Cas2 is a small bacterial CRISPR-associated endoribonuclease, known for helping Cas1 capture new spacers. The site addressed here by a nanobody combined a helical face with an adjoining stretch of β-sheet.

The Cas2 sequence was: MTSTKVRLFIITYDITDDKRLRRVFEYLKQWGQHVQYSVFACALGPTSLATVKTELDALIHHDDDQVLFFDLGAEASRAQRAIDYLGVPFGPKQRKAIVL

The starting nanobody was: EVQLVESGGGVVQPGGSLRLSCAASGFTLSTYGTYWYRQAAGIERELIASITKDGIIIYVDSVKGRFTISRDNSENTMYLQMNSLRAEDTGLYYCAKLERIPWSGGPFYYAVIYWGQGTLVTVSS

Co-folded model of the target and the binder:
Amino acid sequence: MTSTKVRLFIITYDITDDKRLRRVFEYLKQWGQHVQYSVFACALGPTSLATVKTELDALIHHDDDQVLFFDLGAEASRAQRAIDYLGVPFGPKQRKAIVL
Amino acid sequence: EVQLVESGGGVVQPGGSLRLSCAASGFTLSTYGTYWYRQAAGIERELIASITKDGIIIYVDSVKGRFTISRDNSENTMYLQMNSLRAEDTGLYYCAKLERIPWSGGPFYYAVIYWGQGTLVTVSS
Repeated sequence: MTSTKVRLFIITYDITDDKRLRRVFEYLKQWGQHVQYSVFACALGPTSLATVKTELDALIHHDDDQVLFFDLGAEASRAQRAIDYLGVPFGPKQRKAIVL
Repeated sequence: EVQLVESGGGVVQPGGSLRLSCAASGFTLSTYGTYWYRQAAGIERELIASITKDGIIIYVDSVKGRFTISRDNSENTMYLQMNSLRAEDTGLYYCAKLERIPWSGGPFYYAVIYWGQGTLVTVSS
């Protein structure tokens, strides 16, 4: 059952250590879709957002690393239209299939 | 029929230990990120520990060094070993798993958290 409180976030990160960078990348794969280097699109409800923030906070070094959350709203069609692109198409155009 | 069943809760004195179990059925535990949350009266559920699909273990600061999360894949069961328990650890403990589903039929995924029924831990003198 999908909550009406689900919002699309673009999560970007700038992590200065290669090991922490890989850990953040592997962590975010379970929550959303990898868009490009250090950029994920994650549709998250309130509990999921709190979990992601708590766990990312545990994975990064606060003096060195930065994670940004861009809230694109709760309406999927409007959120999708907020992302324009040049070059390789955004989203499921990873050549073959939308991942289930 | 995905199910998560927590057990092992009880009453314990401060400084004591408990080991919680989360038996999974209807799915293979090791193929998902799995989590322990707890809920004290009047407070929202809070994350305390997790194992990601790729094996990364994460603890929140309040339990780090006292709690240990582990997984036995042959038993399809996750555990939480709780040591040096404090009164503020009192609450209902839930295990949970994460699954991704398409959001509104579009290219984005919504992460769905499936909850167990919870097991009660009471730390009192």

Numbering runs sequentially along each chain, not by an antibody scheme. All structures were predicted by computation, and the outcomes are assessments of those modelled interfaces, not measurements.

Initially, the nanobody's CDR1, CDR2 and framework covered the helices around Cas2 Gln30, Thr51 and Glu55, while CDR3 reached toward Cas2 Val6, Leu8 and Ala43. Each variant carried replacements in the nanobody and was compared with its parent, the best design so far, called the reference.

The first variant combined Ile56Gln and Ile58Met in CDR2. Ile56 had rested against Cas2 Arg23, and Ile58 against Cas2 Tyr27, Glu55 and Leu59. Predicted binding was essentially unchanged, and the starting design remained the reference. The variant could not be placed reliably, so this was weak evidence that either position was tolerant.

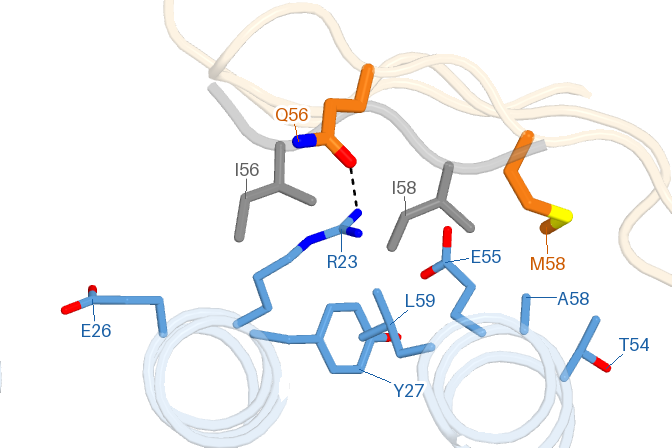
Ile56Gln and Ile58Met near Cas2 Arg23, Tyr27, Glu55 and Leu59, with old side chains gray, new ones orange and target residues blue. Throughout, dashed lines are the polar contacts of just the one model drawn; the description keeps to bonds found in a majority of the models.

Val112Asp altered a CDR3 residue that had no consistent contact with the target. Predicted affinity increased, and this variant became the reference. The aspartate only grazed Cas2 Ser48, while nanobody Leu47 lost contact with Cas2 Thr51, so the contacts did not explain the gain.

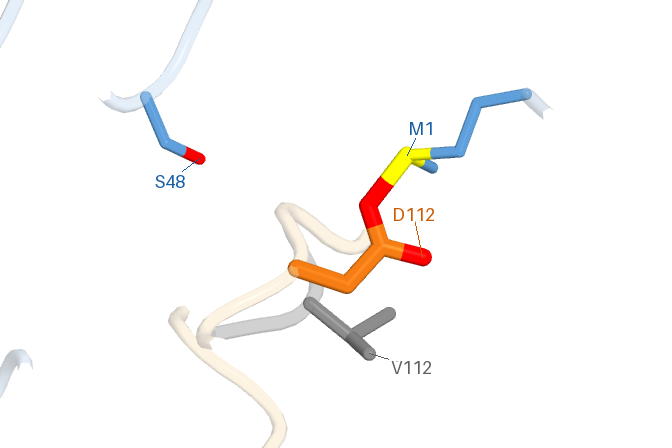
Val112Asp beside Cas2 Met1 and Ser48.

Phe108Gln and Tyr110Glu removed two CDR3 rings, the first lying against Cas2 Leu8, Gln80 and Phe90, the second against Cas2 Val6 and Ala43. Predicted binding was reduced. The nanobody shifted, leaving Gln108 skimming Cas2 Val6, Ala43 and Ala74, and Glu110 against Cas2 Ser3. Polar groups probably suited this largely hydrophobic surface poorly, though the two effects could not be separated.

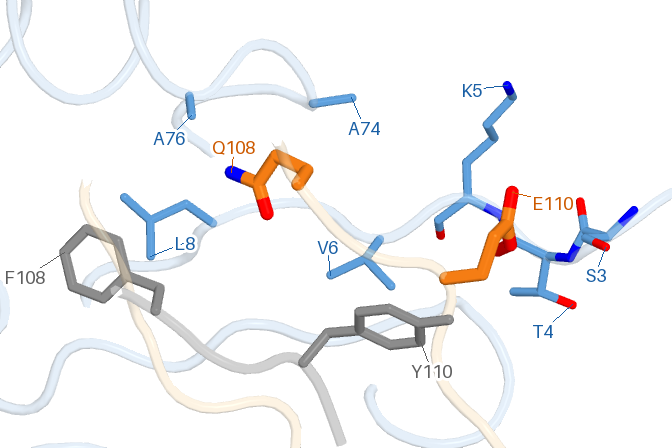
Phe108Gln and Tyr110Glu near Cas2 Ser3, Val6 and Leu8, with the old binder laid onto the new pose.

Next came Trp103Arg, where the indole had spanned Cas2 Val6, Arg7, Leu8, Ala43, Ala74 and Ala76. Predicted affinity decreased. Arginine merely brushed Cas2 Ala76, and nanobody Ala111 lost its backbone hydrogen bond to Cas2 Ser48. A flexible, charged chain presumably could not stand in for a broad ring on these aliphatic residues.

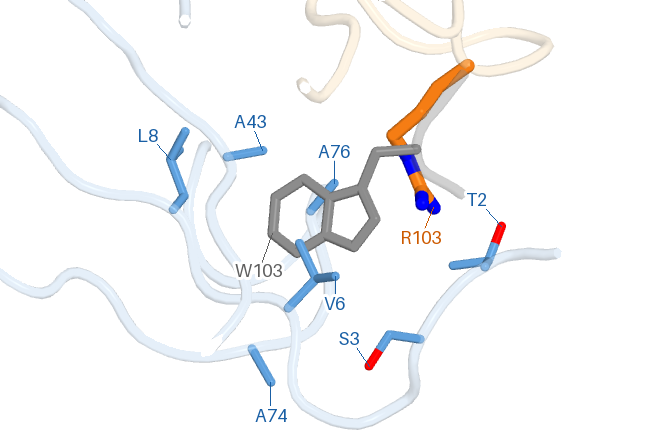
Trp103Arg among Cas2 Val6, Leu8, Ala43 and Ala76.

Tyr110Ser took away just the ring that touched Cas2 Val6 and Ala43. This left predicted binding unchanged, and the reference stood. Serine still reached Cas2 Val6, while nanobody Pro107 traded packing against Cas2 Gln80 for a backbone hydrogen bond to Cas2 Gln33. The ring appeared dispensable, perhaps because the loop could adjust.

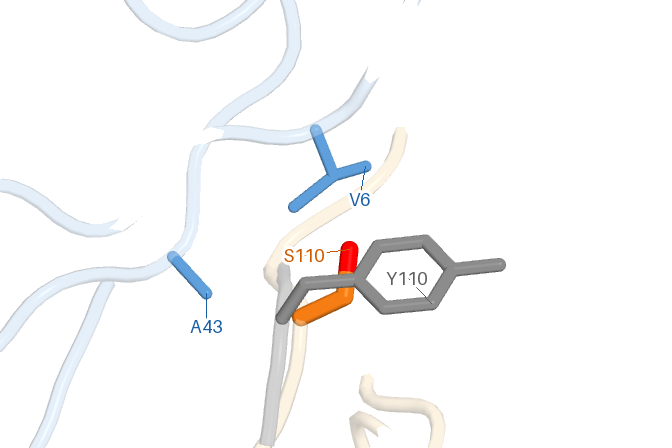
Tyr110Ser next to Cas2 Val6 and Ala43.

Arg100Pro was paired with Trp103Leu. Arg100 had hydrogen-bonded to the backbone of Cas2 Lys29, and Trp103 had covered the patch around Cas2 Leu8. The pair reduced predicted binding, and no dependable binding geometry emerged. Proline may have distorted the loop, or leucine may have covered too little surface.

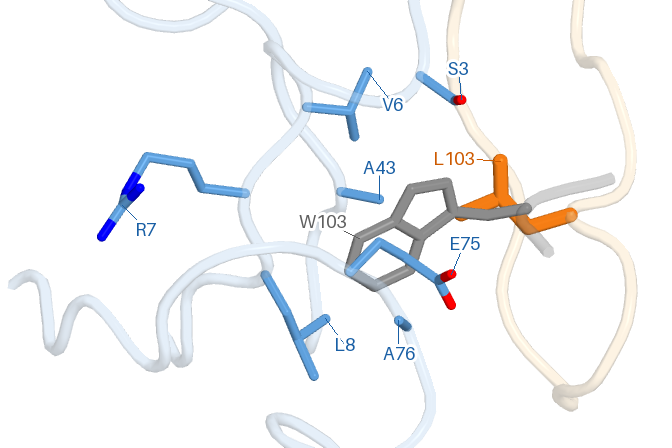
Trp103Leu near Cas2 Val6, Leu8, Ala43 and Ala76.

Tyr32His and Tyr110Val changed, respectively, a CDR1 residue without a stable target contact and the ring on Cas2 Val6 and Ala43. Predicted binding was improved, and both were carried forward. His32 likewise had no lasting contact, and Val110 touched Cas2 Val6. Nanobody Arg100 gained a hydrogen bond to the backbone of Cas2 Gly32, and the Pro107 backbone gained one to Cas2 Gln33. Valine's preference for extended backbones may have helped where serine had not, but a contribution from His32 could not be excluded.

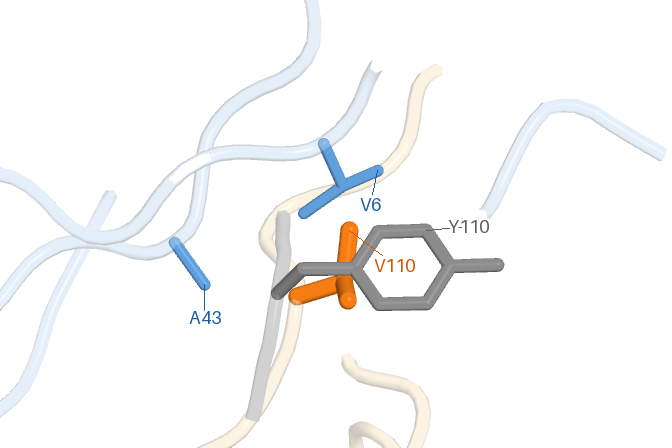
Tyr110Val alongside Cas2 Val6 and Ala43.

Trp103Leu returned, now with Tyr109Ser. The tryptophan had still covered its hydrophobic patch, and the Tyr109 backbone had hydrogen-bonded to Cas2 Gln33. Predicted affinity decreased. Leu103 made only glancing contact with Cas2 Leu8 and Ala43, as did Ser109 with the latter, and the newly gained bonds from nanobody Arg100 and Pro107 disappeared. Losing the indole was a plausible cause, given the arginine result, although Ser109 may have added to it.

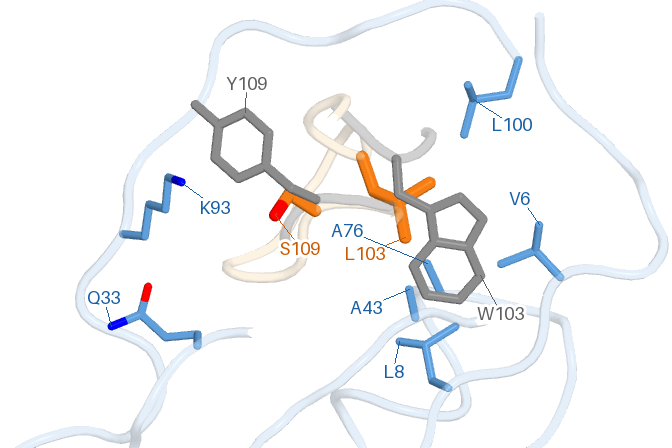
Trp103Leu and Tyr109Ser with Cas2 Leu8, Gln33 and Ala43.

Ala111Ile enlarged a residue that touched Cas2 Trp31 and hydrogen-bonded through its backbone to Cas2 Ala43 and Ser48. Predicted affinity held about level, so alanine stayed. Isoleucine preserved these interactions. Elsewhere, added packing, including nanobody Ile58 against Cas2 Leu59, may have offset the loss of hydrogen bonds from Arg100 to the target backbone.

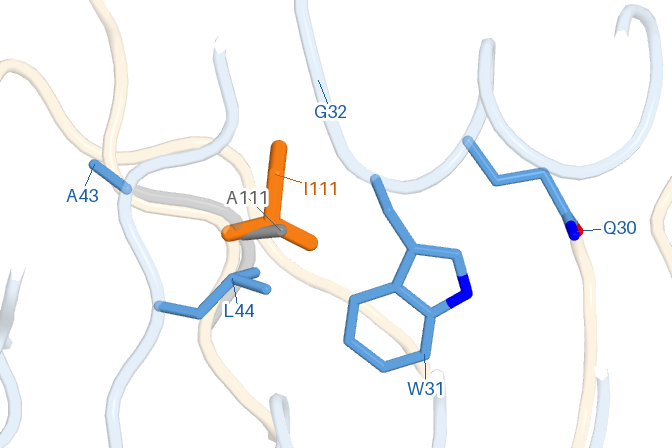
Ala111Ile beside Cas2 Trp31 and Ala43.

Tyr35His and Ile113Leu followed. Tyr35 had leaned on Cas2 Trp31 and Thr51, and Ile113 on Cas2 Thr47 and Ser48. With predicted binding unchanged, neither was kept. His35 hydrogen-bonded to Cas2 Glu55, whereas Leu113 sat only loosely by Cas2 Trp31, Thr47 and Ser48, so a polar gain possibly balanced poorer packing.

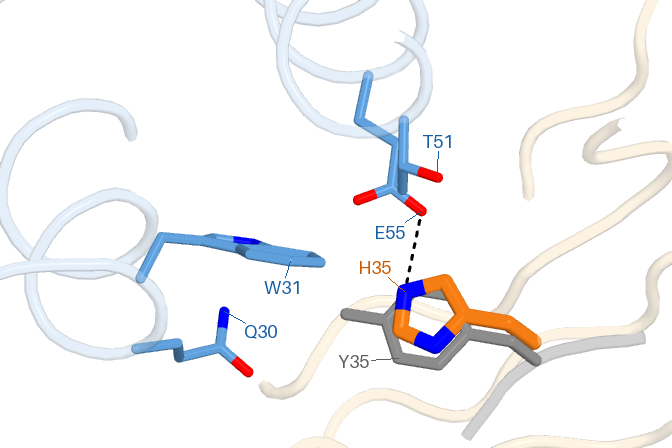
Tyr35His among Cas2 Gln30, Trp31, Thr51 and Glu55.

Ser104Pro came together with Ala111Gly. Ser104 had just reached Cas2 Ala76, while Ala111 had lain against Cas2 Trp31, its backbone bonded to Cas2 Ala43 and Ser48. Predicted affinity increased greatly, making this the reference. Gly111 kept both bonds and added a main-chain hydrogen bond to the backbone of Cas2 Trp31, and nanobody Tyr35 now bonded to Cas2 Glu55. Pro104 lightly touched Cas2 Thr2 and Ala76. Glycine probably let the backbone settle closer and proline may have stiffened the loop, but this variant could not apportion the gain.

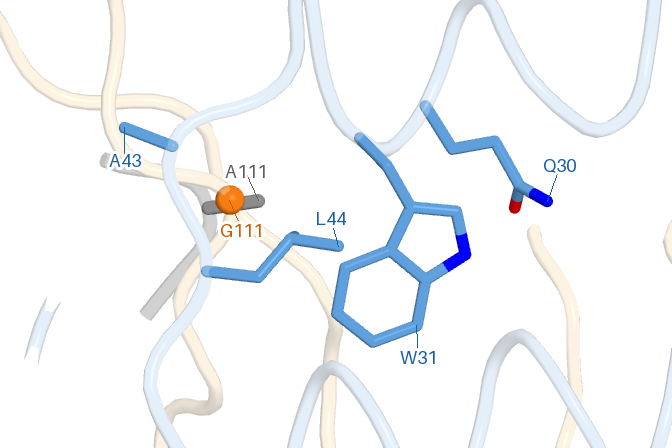
Ala111Gly near Cas2 Gln30, Trp31, Ala43 and Leu44.

Ile101Tyr and Pro107Thr both lay in CDR3. Ile101 had scarcely met Cas2 Thr2, whereas Pro107 had contacted Cas2 Gln80 and Gly91 and bonded through its backbone to Cas2 Gln33. Predicted binding was sharply reduced. The complex was too uncertain for contacts to be read; lost proline rigidity and added tyrosine bulk were both possible causes.

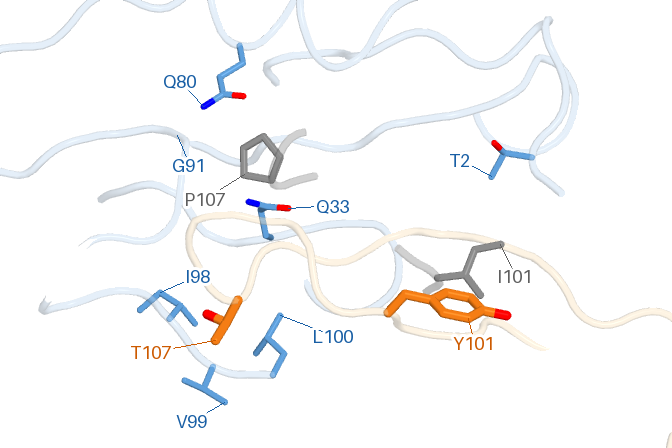
Ile101Tyr and Pro107Thr near Cas2 Thr2, Gln33, Gln80 and Gly91, with the variant laid onto the earlier design's pose.

Gly111Lys put a side chain on the residue whose backbone bonded to Cas2 Trp31, Ala43 and Ser48. A large decrease in predicted affinity followed. Lysine lay against Cas2 Trp31 and bonded to the backbone of Cas2 Gln30, but the main-chain bond to Trp31 vanished, as did the bond from nanobody Tyr35 to Cas2 Glu55. Alanine and isoleucine had also lacked that main-chain bond, suggesting that it depended on having no side chain here.

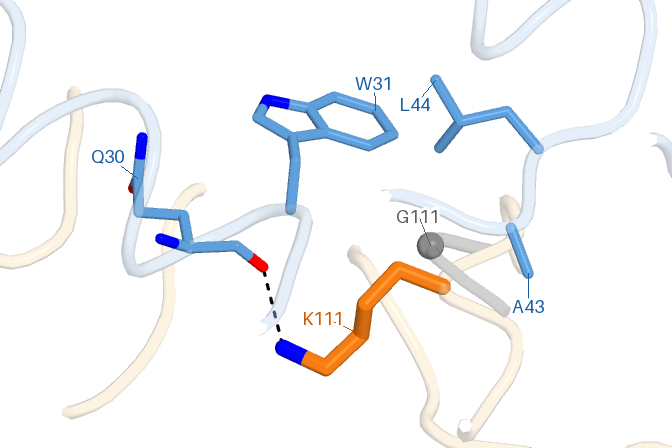
Gly111Lys beside Cas2 Gln30, Trp31 and Ala43.

Tyr109Leu and Gly111Trp altered two residues that paired with the backbone of Cas2 Ala43, the first also bonding to Cas2 Gln33 and the second to Cas2 Trp31 and Ser48. Predicted binding was greatly reduced, and the nanobody's placement was unresolved. Losing glycine could have been enough, judging from lysine, but leucine's share remained unknown.

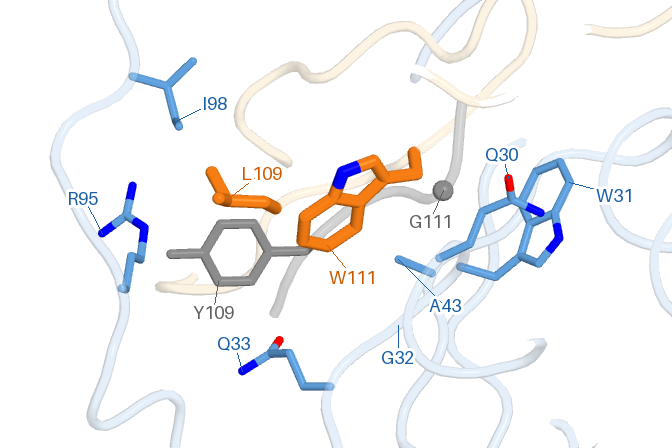
Tyr109Leu and Gly111Trp with Cas2 Trp31, Gln33 and Ala43.

Leu98Ile was combined with Val110Pro. Leu98 had nestled against Cas2 Gln30 and Trp31, and Val110 against Cas2 Thr2, Val6 and Ala43. Predicted affinity decreased steeply, without a trustworthy model of the complex. Proline may have disrupted the backbone pairing on either side of it, though altered branching at position 98 could also have mattered.

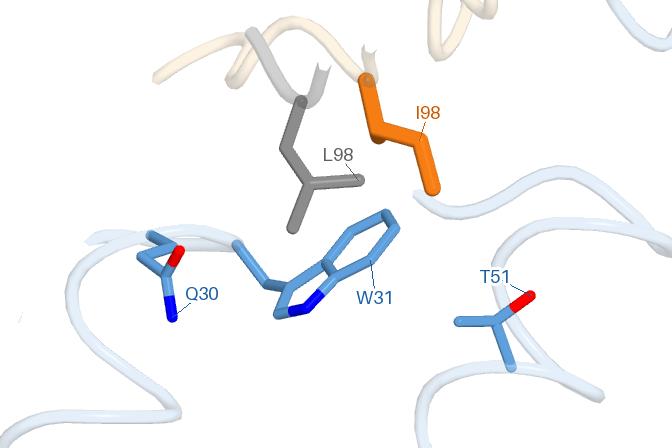
Leu98Ile near Cas2 Gln30, Trp31 and Thr51.

Ile113Val trimmed one carbon from a side chain resting on Cas2 Trp31 and Thr47. Predicted binding was strongly reduced. Valine only grazed Cas2 Trp31 and Ser48; nanobody Tyr35 lost its bond to Cas2 Glu55, and Arg100 its packing against Cas2 Gln30 and Trp31. Isoleucine's reach probably helped seat the surrounding interface. Leucine had been tolerated, but alongside His35 and in an earlier reference.

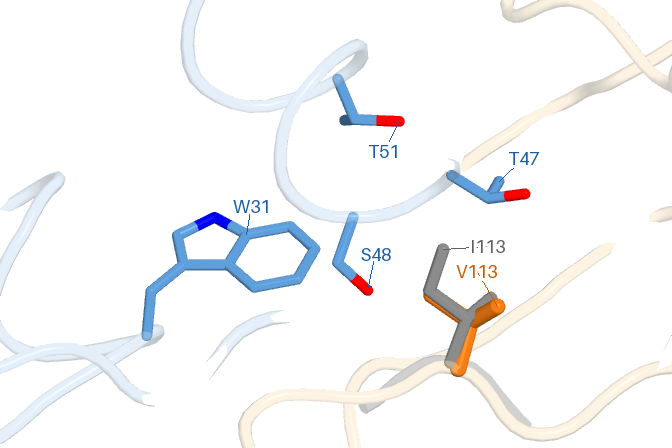
Ile113Val among Cas2 Trp31, Thr47, Ser48 and Thr51.

The best design overall carried Tyr32His, Ser104Pro, Tyr110Val, Ala111Gly and Val112Asp. Its predicted binding was greatly improved over the start, and its interface was modelled with confidence.

Its sequence was: EVQLVESGGGVVQPGGSLRLSCAASGFTLSTHGTYWYRQAAGIERELIASITKDGIIIYVDSVKGRFTISRDNSENTMYLQMNSLRAEDTGLYYCAKLERIPWPGGPFYVGDIYWGQGTLVTVSS

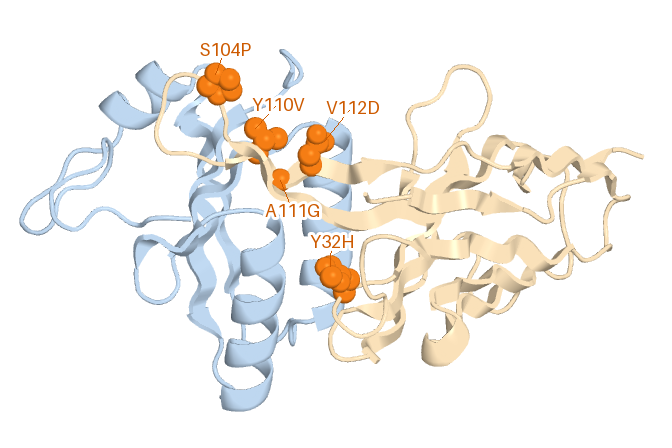
The final complex, with Cas2 pale blue, the nanobody pale orange and side chains that differ from the start as orange spheres.

Taken together, the predictions favored a CDR3 that paired its backbone with the target, through Tyr109 and Gly111 to Cas2 Ala43 and through Gly111 to Cas2 Trp31. They favored glycine at 111, a broad aromatic at 103 over Cas2 Val6, Leu8 and Ala76, and isoleucine at 113 against Cas2 Trp31 and Thr47. Nanobody Phe108, Pro107 and Leu98 also looked worth keeping, although they were only replaced in pairs, and a compact valine sufficed at 110. On the helical face, the modelled hydrogen bonds came from hydroxyl-bearing nanobody residues: Tyr35 and Ser50 to Cas2 Glu55, and Tyr37 to Cas2 Thr51. The predictions argued against charged or smaller residues at 103, any side chain at 111 and shortening at 113, and more tentatively against a polar residue at 108 or proline at 100 or 110.